# Side-chain replacements in an antibody Fv against a Dietzia DUF448 protein

The target was a DUF448 domain-containing protein from Dietzia, possibly a single domain of it. The modelled site comprised the helical end of the chain, part of another helix and nearby loops.

Target sequence: MRVRHDQQQSAAEVRGPVRTCVGCRRRDSDSRLLRIVLDPRAAALSPDPGRRAVGRGAWVHRDQRCITTALDRKAFTRSLRITGNVSHDAISEVLETLSS

Starting heavy and light variable domains: VH: QVQLVQSGAEVKKPGASVKVSCKAFGYTFTDYAIHWVRQAPGQGLEWVGWIKPGDGRTKYAQKFQGRVTMTRDTSISTAYMELSRLRSDDTAVYYCARKTSSPSYGAFGVWGQGTMVTVSS VL: DIQMTQSPSSVSASVGDRVTIACRASQDIMDFLNWYQQRPGKAPQLLIYAADNLESGVPSRFSGSGSGTDFTLTINSLQPEDFATYYCQQYLLAPLTFGGGTKLEIK

The two are predicted to dock like this:
Amino acid sequence: MRVRHDQQQSAAEVRGPVRTCVGCRRRDSDSRLLRIVLDPRAAALSPDPGRRAVGRGAWVHRDQRCITTALDRKAFTRSLRITGNVSHDAISEVLETLSS
Amino acid sequence: QVQLVQSGAEVKKPGASVKVSCKAFGYTFTDYAIHWVRQAPGQGLEWVGWIKPGDGRTKYAQKFQGRVTMTRDTSISTAYMELSRLRSDDTAVYYCARKTSSPSYGAFGVWGQGTMVTVSS
Amino acid sequence: DIQMTQSPSSVSASVGDRVTIACRASQDIMDFLNWYQQRPGKAPQLLIYAADNLESGVPSRFSGSGSGTDFTLTINSLQPEDFATYYCQQYLLAPLTFGGGTKLEIK
């Protein structure tokens, strides 16, 4: 998937925190993105829909294509600076729910 | 036009099985999962599970695990739901549904007309 | 599993009234929430997706709001065709779960 800069969005008036989607690389309001965090006790990535988990987050659109691209390119572990093996099962479950 | 058309009403005795069909029109059948949702008379909606027609994978709500089997025949663009060991509280209208493509991702935008299954002695 | 609780279970209203229907999730679902309308004897129809987006062809008198665990469907200036049962539904995680429904009846 190729991601082009959307100059309209980057120049748009910001209404709260803006994050980059790790799937499509476009910036958007964090209200339109799903936050993904590491759960270190489970060695697993976890959705954080309440945005209350402590630590570094990776952000992705709630879109099948964006989540698939992020999984295929290992973008979650790269964005979260994770060097070990971690489970992606919870993220795959969200994708499966959206794409099914 | 995208459409799902279901088989007709069924009357069954307790302990029997029922197999409901859902034929898809107007789109590539293997591109979307078919979900099954049921509704007992005067009650709410209850998700039963889904089948992905492309590879035949299924996911069932735990309540139905062991009693429901979902299958498909891609040559006739038809999905099936079979529910076994029927009991009276399985009496319901059974719907098949498909999610929309865009922009309403994740929502059931296409529904079959429903199939009434009545389980009585 | 994520439980969805709707209130009230029924409401009586007159044409022209404003009606609100509440839906609560047992855990945070962001805006992964849909609203459906079901007329007697018919399949449900999608009204609102992602908490506050109207499906194409849905009249603007319908609106949705909320995020997290608390959501509201509002119908402004109720019309005769709006007397139906309304369901919320979460789609963050399987099993996909619906609220118990709210029956809107003509007074």

Structures and outcomes were computed rather than measured, with each effect drawn from a comparison of predicted interfaces. At each step, a script made replacements in the best design so far, called the incumbent. Residues are numbered sequentially along each chain, not by an antibody convention.

## 1. Heavy P103S and light M30V

Serine replaced a rigid proline in CDR-H3, and valine replaced a longer methionine in CDR-L1. The starting design could not be placed reliably on the target, so its contacts were unknown. The predicted consequence was preserved binding. The variant's placement was just as uncertain, and the starting design remained the incumbent.

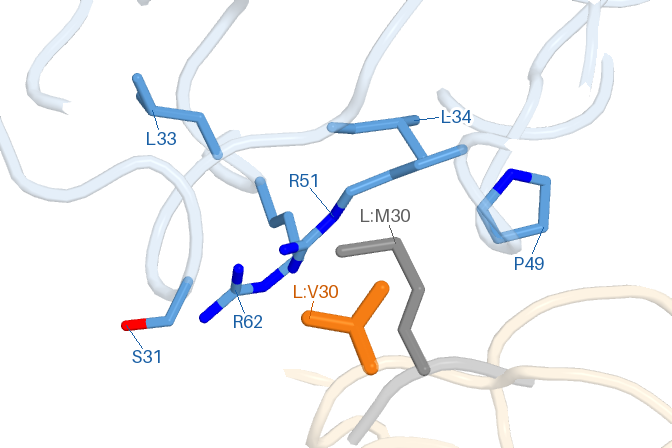
Light M30V, with the old side chain in gray, the new one in orange, and target residues including L33, L34, P49 and R62 in blue. These views use one predicted model apiece and draw its polar contacts as dashes; the description keeps to bonds found in a majority of the models.

## 2. Heavy K52L

Heavy K52, a CDR-H2 lysine with no established partner, became a hydrophobic leucine. This binder was expected to bind less avidly than the incumbent. Removing the charge in this way did not help, and no dependable model of the complex showed why.

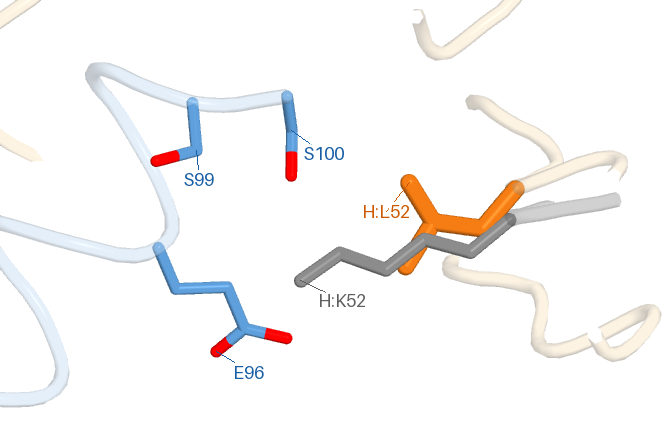
Heavy K52L with target E96, S99 and S100.

## 3. Heavy A33Y and light L92N

A bulky tyrosine replaced alanine in CDR-H1, while a polar asparagine replaced leucine in CDR-L3. Neither original residue had assignable contacts. The pair weakened predicted binding. The complex remained poorly defined, and the effect of added bulk could not be separated from that of added polarity.

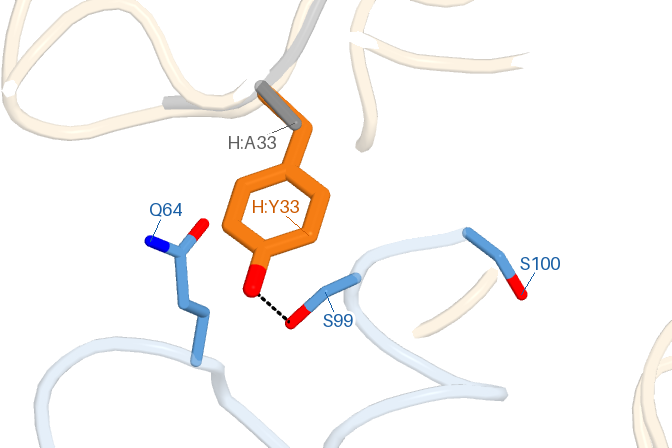
Heavy A33Y with target Q64, S99 and S100, the old binder superimposed on the new pose.

## 4. Heavy K99N

Heavy K99, at the start of CDR-H3 and with unknown partners, was exchanged for a shorter, neutral asparagine. With K99N in place, modelled binding fell. The length or charge of lysine may have mattered, although no trustworthy contacts were available to support either reading.

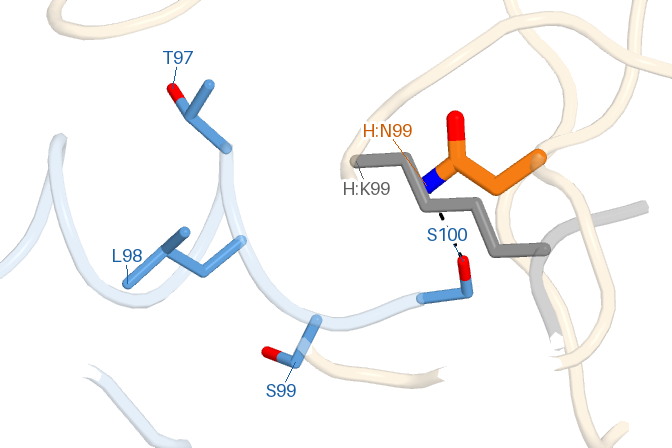
Heavy K99N with target T97, L98, S99 and S100.

## 5. Heavy K99Y and heavy G106I

This step put an aromatic ring and a branched side chain into CDR-H3, replacing a lysine and a glycine whose contacts were undetermined. The variant underperformed the incumbent in predicted binding. Its position on the target was also unresolved. Loss of the lysine may have contributed, as in step 4, but the isoleucine could also have been responsible.

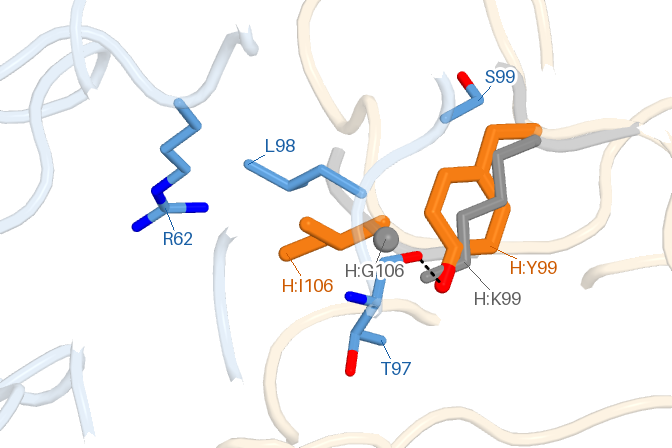
Heavy K99Y and G106I with target R62, T97, L98 and S99, the old binder superimposed on the new pose.

## 6. Heavy K59M and light D28L

A lysine in CDR-H2 and an aspartate in CDR-L1, neither with known partners, gave way to hydrophobic residues. The variant showed poorer predicted binding. Either charge might have been useful, but the model settled on no arrangement that could explain the loss.

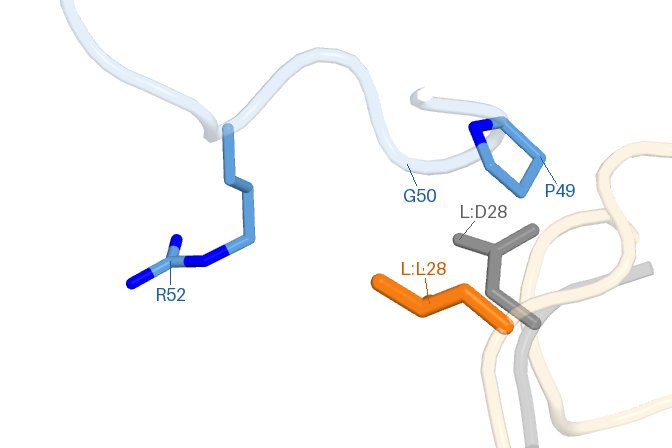
Light D28L with target P49, G50 and R52.

## 7. Heavy K52T and light M30A

Long side chains in CDR-H2 and CDR-L1, still without defined contacts, were shortened to threonine and alanine. The computed consequence was strengthened binding, and the variant became the incumbent.

The Fv could now be placed on the target. Heavy T52 grazed target S100, and light A30 rested against target P49. Shorter side chains may have let the loops approach more closely. That would fit the lack of benefit from the larger leucine and valine tried at these positions, although neither new replacement was tested alone.

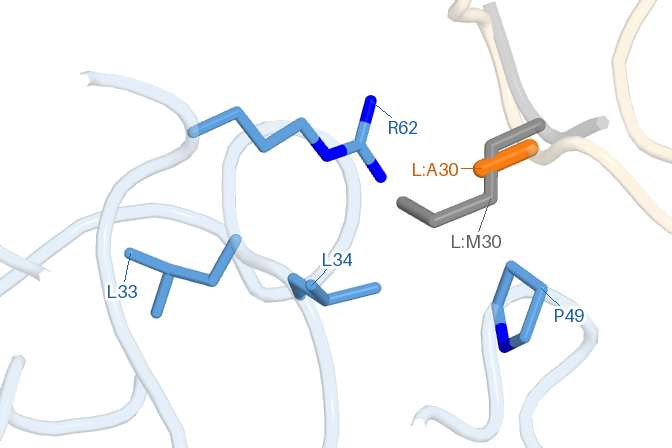
Light M30A with target L33, L34, P49 and R62.

## 8. Heavy Y105V

Valine replaced heavy Y105 in CDR-H3. The tyrosine had lain against target D63 and L98, forming hydrogen bonds to target Q64 and the L98 backbone. The binder was expected to bind about as avidly as the incumbent, which was retained. Valine made no persistent contact with the target, suggesting that the tyrosine contributed less than its interactions implied.

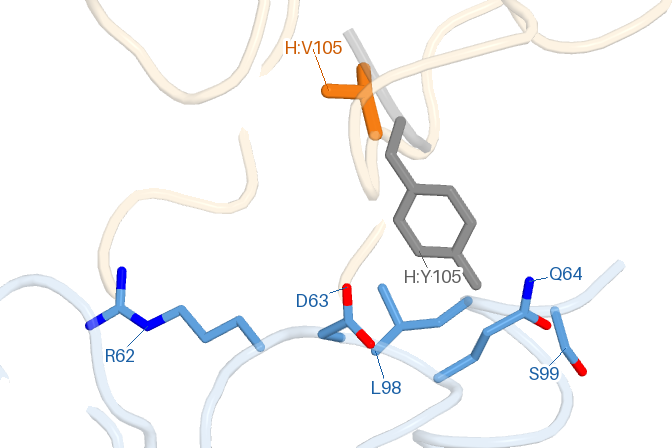
Heavy Y105V with target R62, D63, Q64, L98 and S99.

## 9. Light D28E and light F32W

Both CDR-L1 replacements enlarged a side chain while keeping its character. Light D28 had touched target P49 and G50, hydrogen-bonded to the G50 backbone and formed a salt bridge with target R52. Light F32 had leaned on target R62 and L98.

The pair left predicted binding essentially unchanged and was not adopted. Glutamate kept the packing and salt bridge but lost the hydrogen bond, while tryptophan kept the ring's partners and added target V94. Either both changes were tolerated or their effects offset each other.

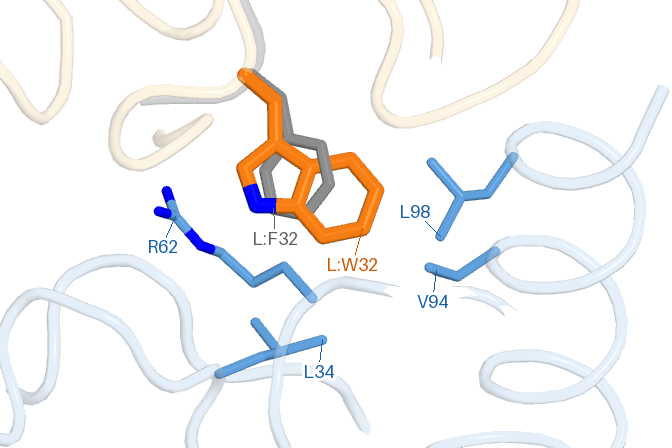
Light F32W with target L34, R62, V94 and L98.

## 10. Light D28S and light F32H

Serine replaced the aspartate paired with target R52, and histidine replaced the phenylalanine lying against target R62 and L98. With these in place, modelled binding fell sharply, and the Fv no longer had a reliable position. Comparison with step 9 suggested that CDR-L1 needed its negative charge, a large hydrophobic ring, or both.

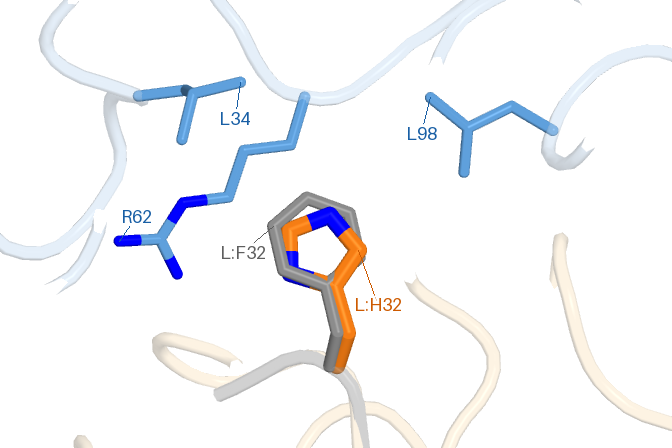
Light F32H with target L34, R62 and L98, the variant superimposed on the earlier design's pose.

## 11. Light L92V

Light L92 in CDR-L3, which contacted target V94 on the terminal helix, was shortened to valine. The variant's predicted binding fell far short of the incumbent's, and its contacts could not be assigned. Valine is also hydrophobic but branches closer to the backbone, so the reach or shape of leucine was probably important.

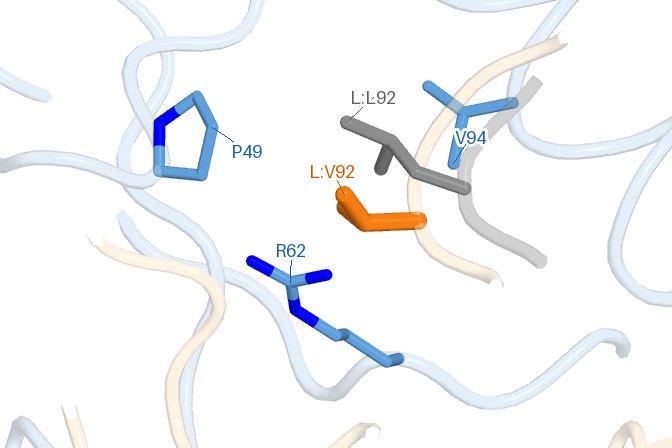
Light L92V with target P49, R62 and V94.

## 12. Heavy K99F

Phenylalanine replaced heavy K99 in CDR-H3, which had touched target S100 and hydrogen-bonded to the backbone of target T97 and S100. The variant showed much poorer computed binding, with no well-defined complex. Exposed carbonyls at the end of a helix suit a positively charged hydrogen-bond donor. Phenylalanine, like the earlier asparagine and tyrosine, lacked the long, charged arm that probably fitted here.

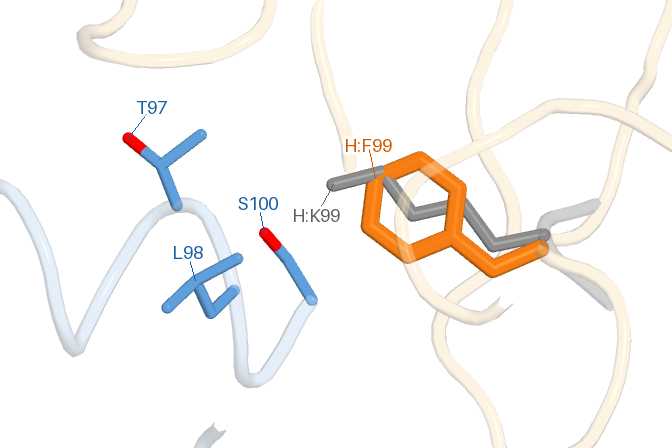
Heavy K99F with target T97, L98 and S100.

## 13. Light L92T

The CDR-L3 leucine beside target V94 was changed to threonine, which resembles valine in shape but carries a hydroxyl. The predicted consequence was greatly weakened binding, and the placement became uncertain. Together with step 11, this suggested that a short, branched side chain could not substitute for leucine, whether polar or not.

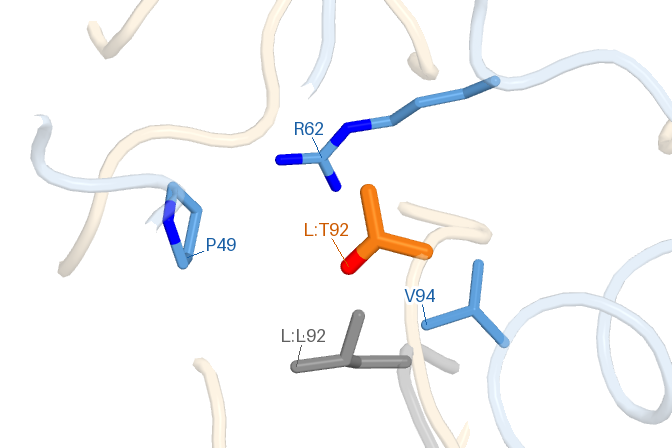
Light L92T with target P49, R62 and V94.

## 14. Heavy W50S

Heavy W50 in CDR-H2, whose ring spanned target E96, T97 and S100, was reduced to serine. This binder was expected to bind far less avidly than the incumbent. No credible docking arrangement remained, probably because serine could not supply the broad surface on which the helix end had rested.

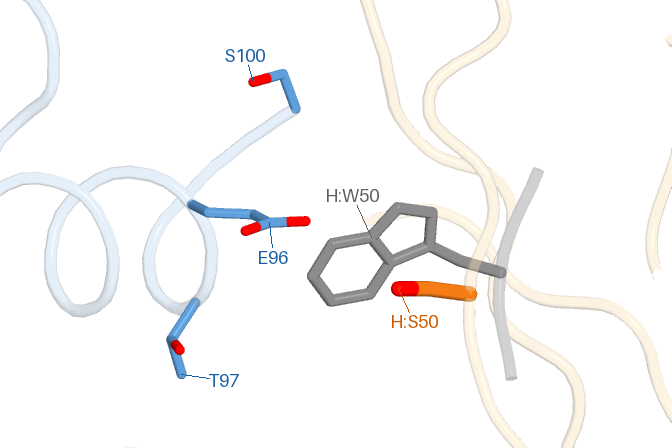
Heavy W50S with target E96, T97 and S100.

## 15. Heavy G106P

Proline replaced heavy G106, a CDR-H3 glycine with no lasting target contact. The replacement greatly strengthened predicted binding, and the variant became the incumbent.

The Fv shifted, and the new proline settled against target L98. Heavy P103 gained packing and a backbone-to-backbone hydrogen bond with target Q64. Heavy K99 gained contact with target S99 but lost its hydrogen bonds to target T97 and S100, and light A30 parted from target P49. Proline plausibly both covered a hydrophobic side chain and stiffened the loop in a useful shape. Isoleucine, tried only alongside heavy K99Y, would not have constrained the backbone in the same way.

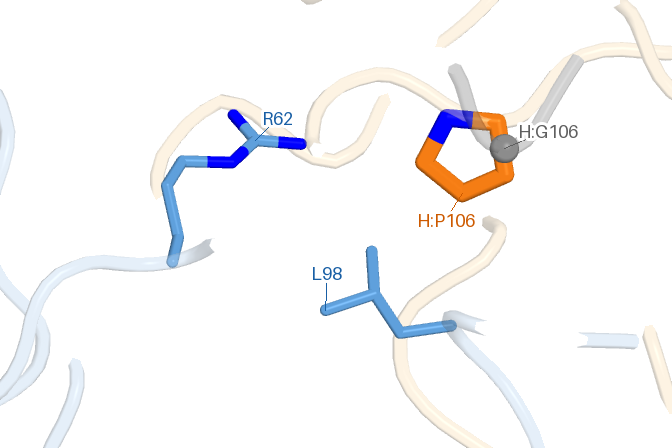
Heavy G106P with target R62 and L98.

## 16. Heavy P103N

Asparagine replaced heavy P103 in CDR-H3, which had nestled against target Q64 and R65 and shared a backbone hydrogen bond with Q64. With P103N in place, modelled binding fell steeply.

The asparagine had no stable target contact, and neighbouring heavy S104 lost its hydrogen bonds to target R62 and D63. New contacts from heavy K99 and light F32 to target L98 did not compensate. Proline probably held this stretch of loop in register. Its loss may have been tolerated in step 1 because that design had no settled interface to disturb.

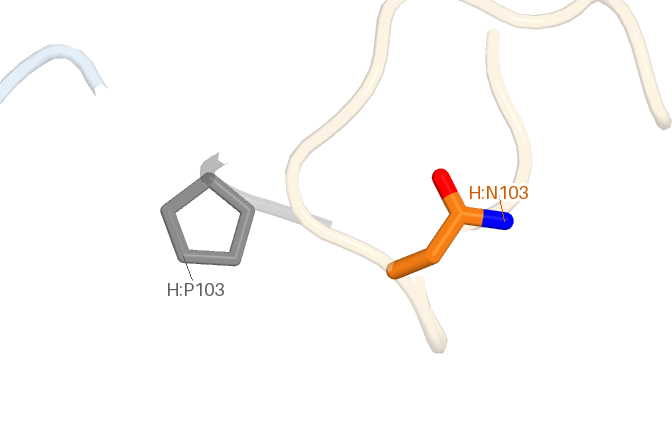
Heavy P103N, the old binder superimposed on the new pose, with no target residue near enough to be drawn.

## 17. Heavy Y105W and light L92V

Tryptophan replaced the CDR-H3 tyrosine, which now lay against target D6 and R62, and valine replaced the CDR-L3 leucine on target V94. The variant markedly underperformed the incumbent in predicted binding.

The Fv moved, leaving the tryptophan only brushing target R62 and the valine in marginal contact with target V94, T97 and L98. Heavy P103 lost its hold on target Q64, although heavy K99 gained hydrogen bonds to the backbone of target L98 and S99. Light L92V had been very damaging alone and may have sufficed here, so the effect of tryptophan remained unclear.

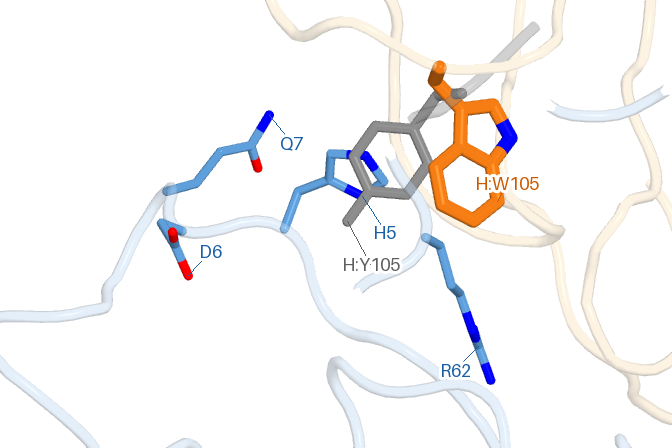
Heavy Y105W with target H5, D6, Q7 and R62.

## 18. Light L93D

Aspartate replaced light L93, a CDR-L3 residue in contact with target E93 and V94. The variant showed far poorer predicted binding. The new carboxylate sat close to that of target E93, and adjacent light A94 lost its backbone hydrogen bond to target T97. Heavy P103 also parted from target R65, and light D28 from target P49. Charge repulsion and lost hydrophobic packing were the likely causes.

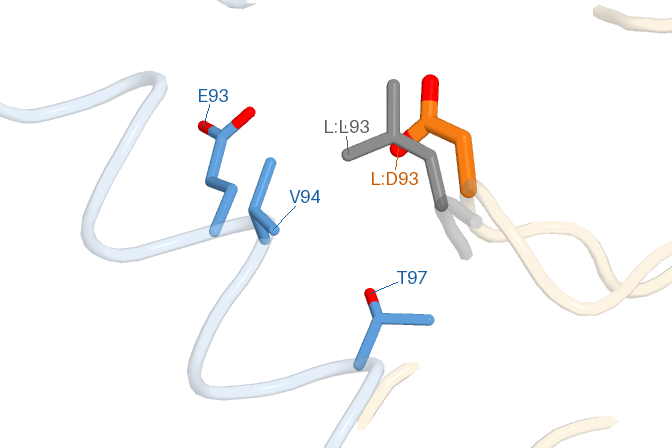
Light L93D with target E93, V94 and T97.

## The final design and the target's preferences

The best design came from step 15 and carried heavy K52T, heavy G106P and light M30A. Its predicted binding was far better than that of the starting design, and its interface was modelled with moderate confidence.

Final sequences: VH: QVQLVQSGAEVKKPGASVKVSCKAFGYTFTDYAIHWVRQAPGQGLEWVGWITPGDGRTKYAQKFQGRVTMTRDTSISTAYMELSRLRSDDTAVYYCARKTSSPSYPAFGVWGQGTMVTVSS VL: DIQMTQSPSSVSASVGDRVTIACRASQDIADFLNWYQQRPGKAPQLLIYAADNLESGVPSRFSGSGSGTDFTLTINSLQPEDFATYYCQQYLLAPLTFGGGTKLEIK

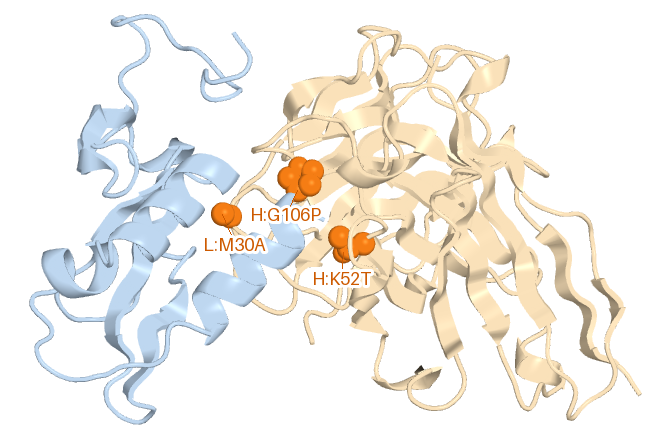
The whole final complex, with the target in pale blue, the binder in pale orange and the side chains that differ from the start as orange spheres.

The predictions favored a binder that enclosed the target's terminal helix. This called for leucines at light 92 and 93 against target V94, a broad aromatic ring at heavy 50 over target E96, T97 and S100, and lysine at heavy 99 by the helix end. Heavy R57 and K59 formed salt bridges with target E96, although neither was tested alone.

In CDR-H3, the predictions favored prolines at heavy 103 and 106, facing target Q64 and L98 respectively. Small residues at heavy 52 and light 30 were supported only as a pair, as were an acidic residue at light 28 and a hydrophobic aromatic at light 32.

The changes to avoid, by the same predictions, were shortening light L92, placing a negative charge beside target E93, stripping the ring from heavy W50, neutralizing heavy K99, and removing heavy P103 once its loop had engaged the target.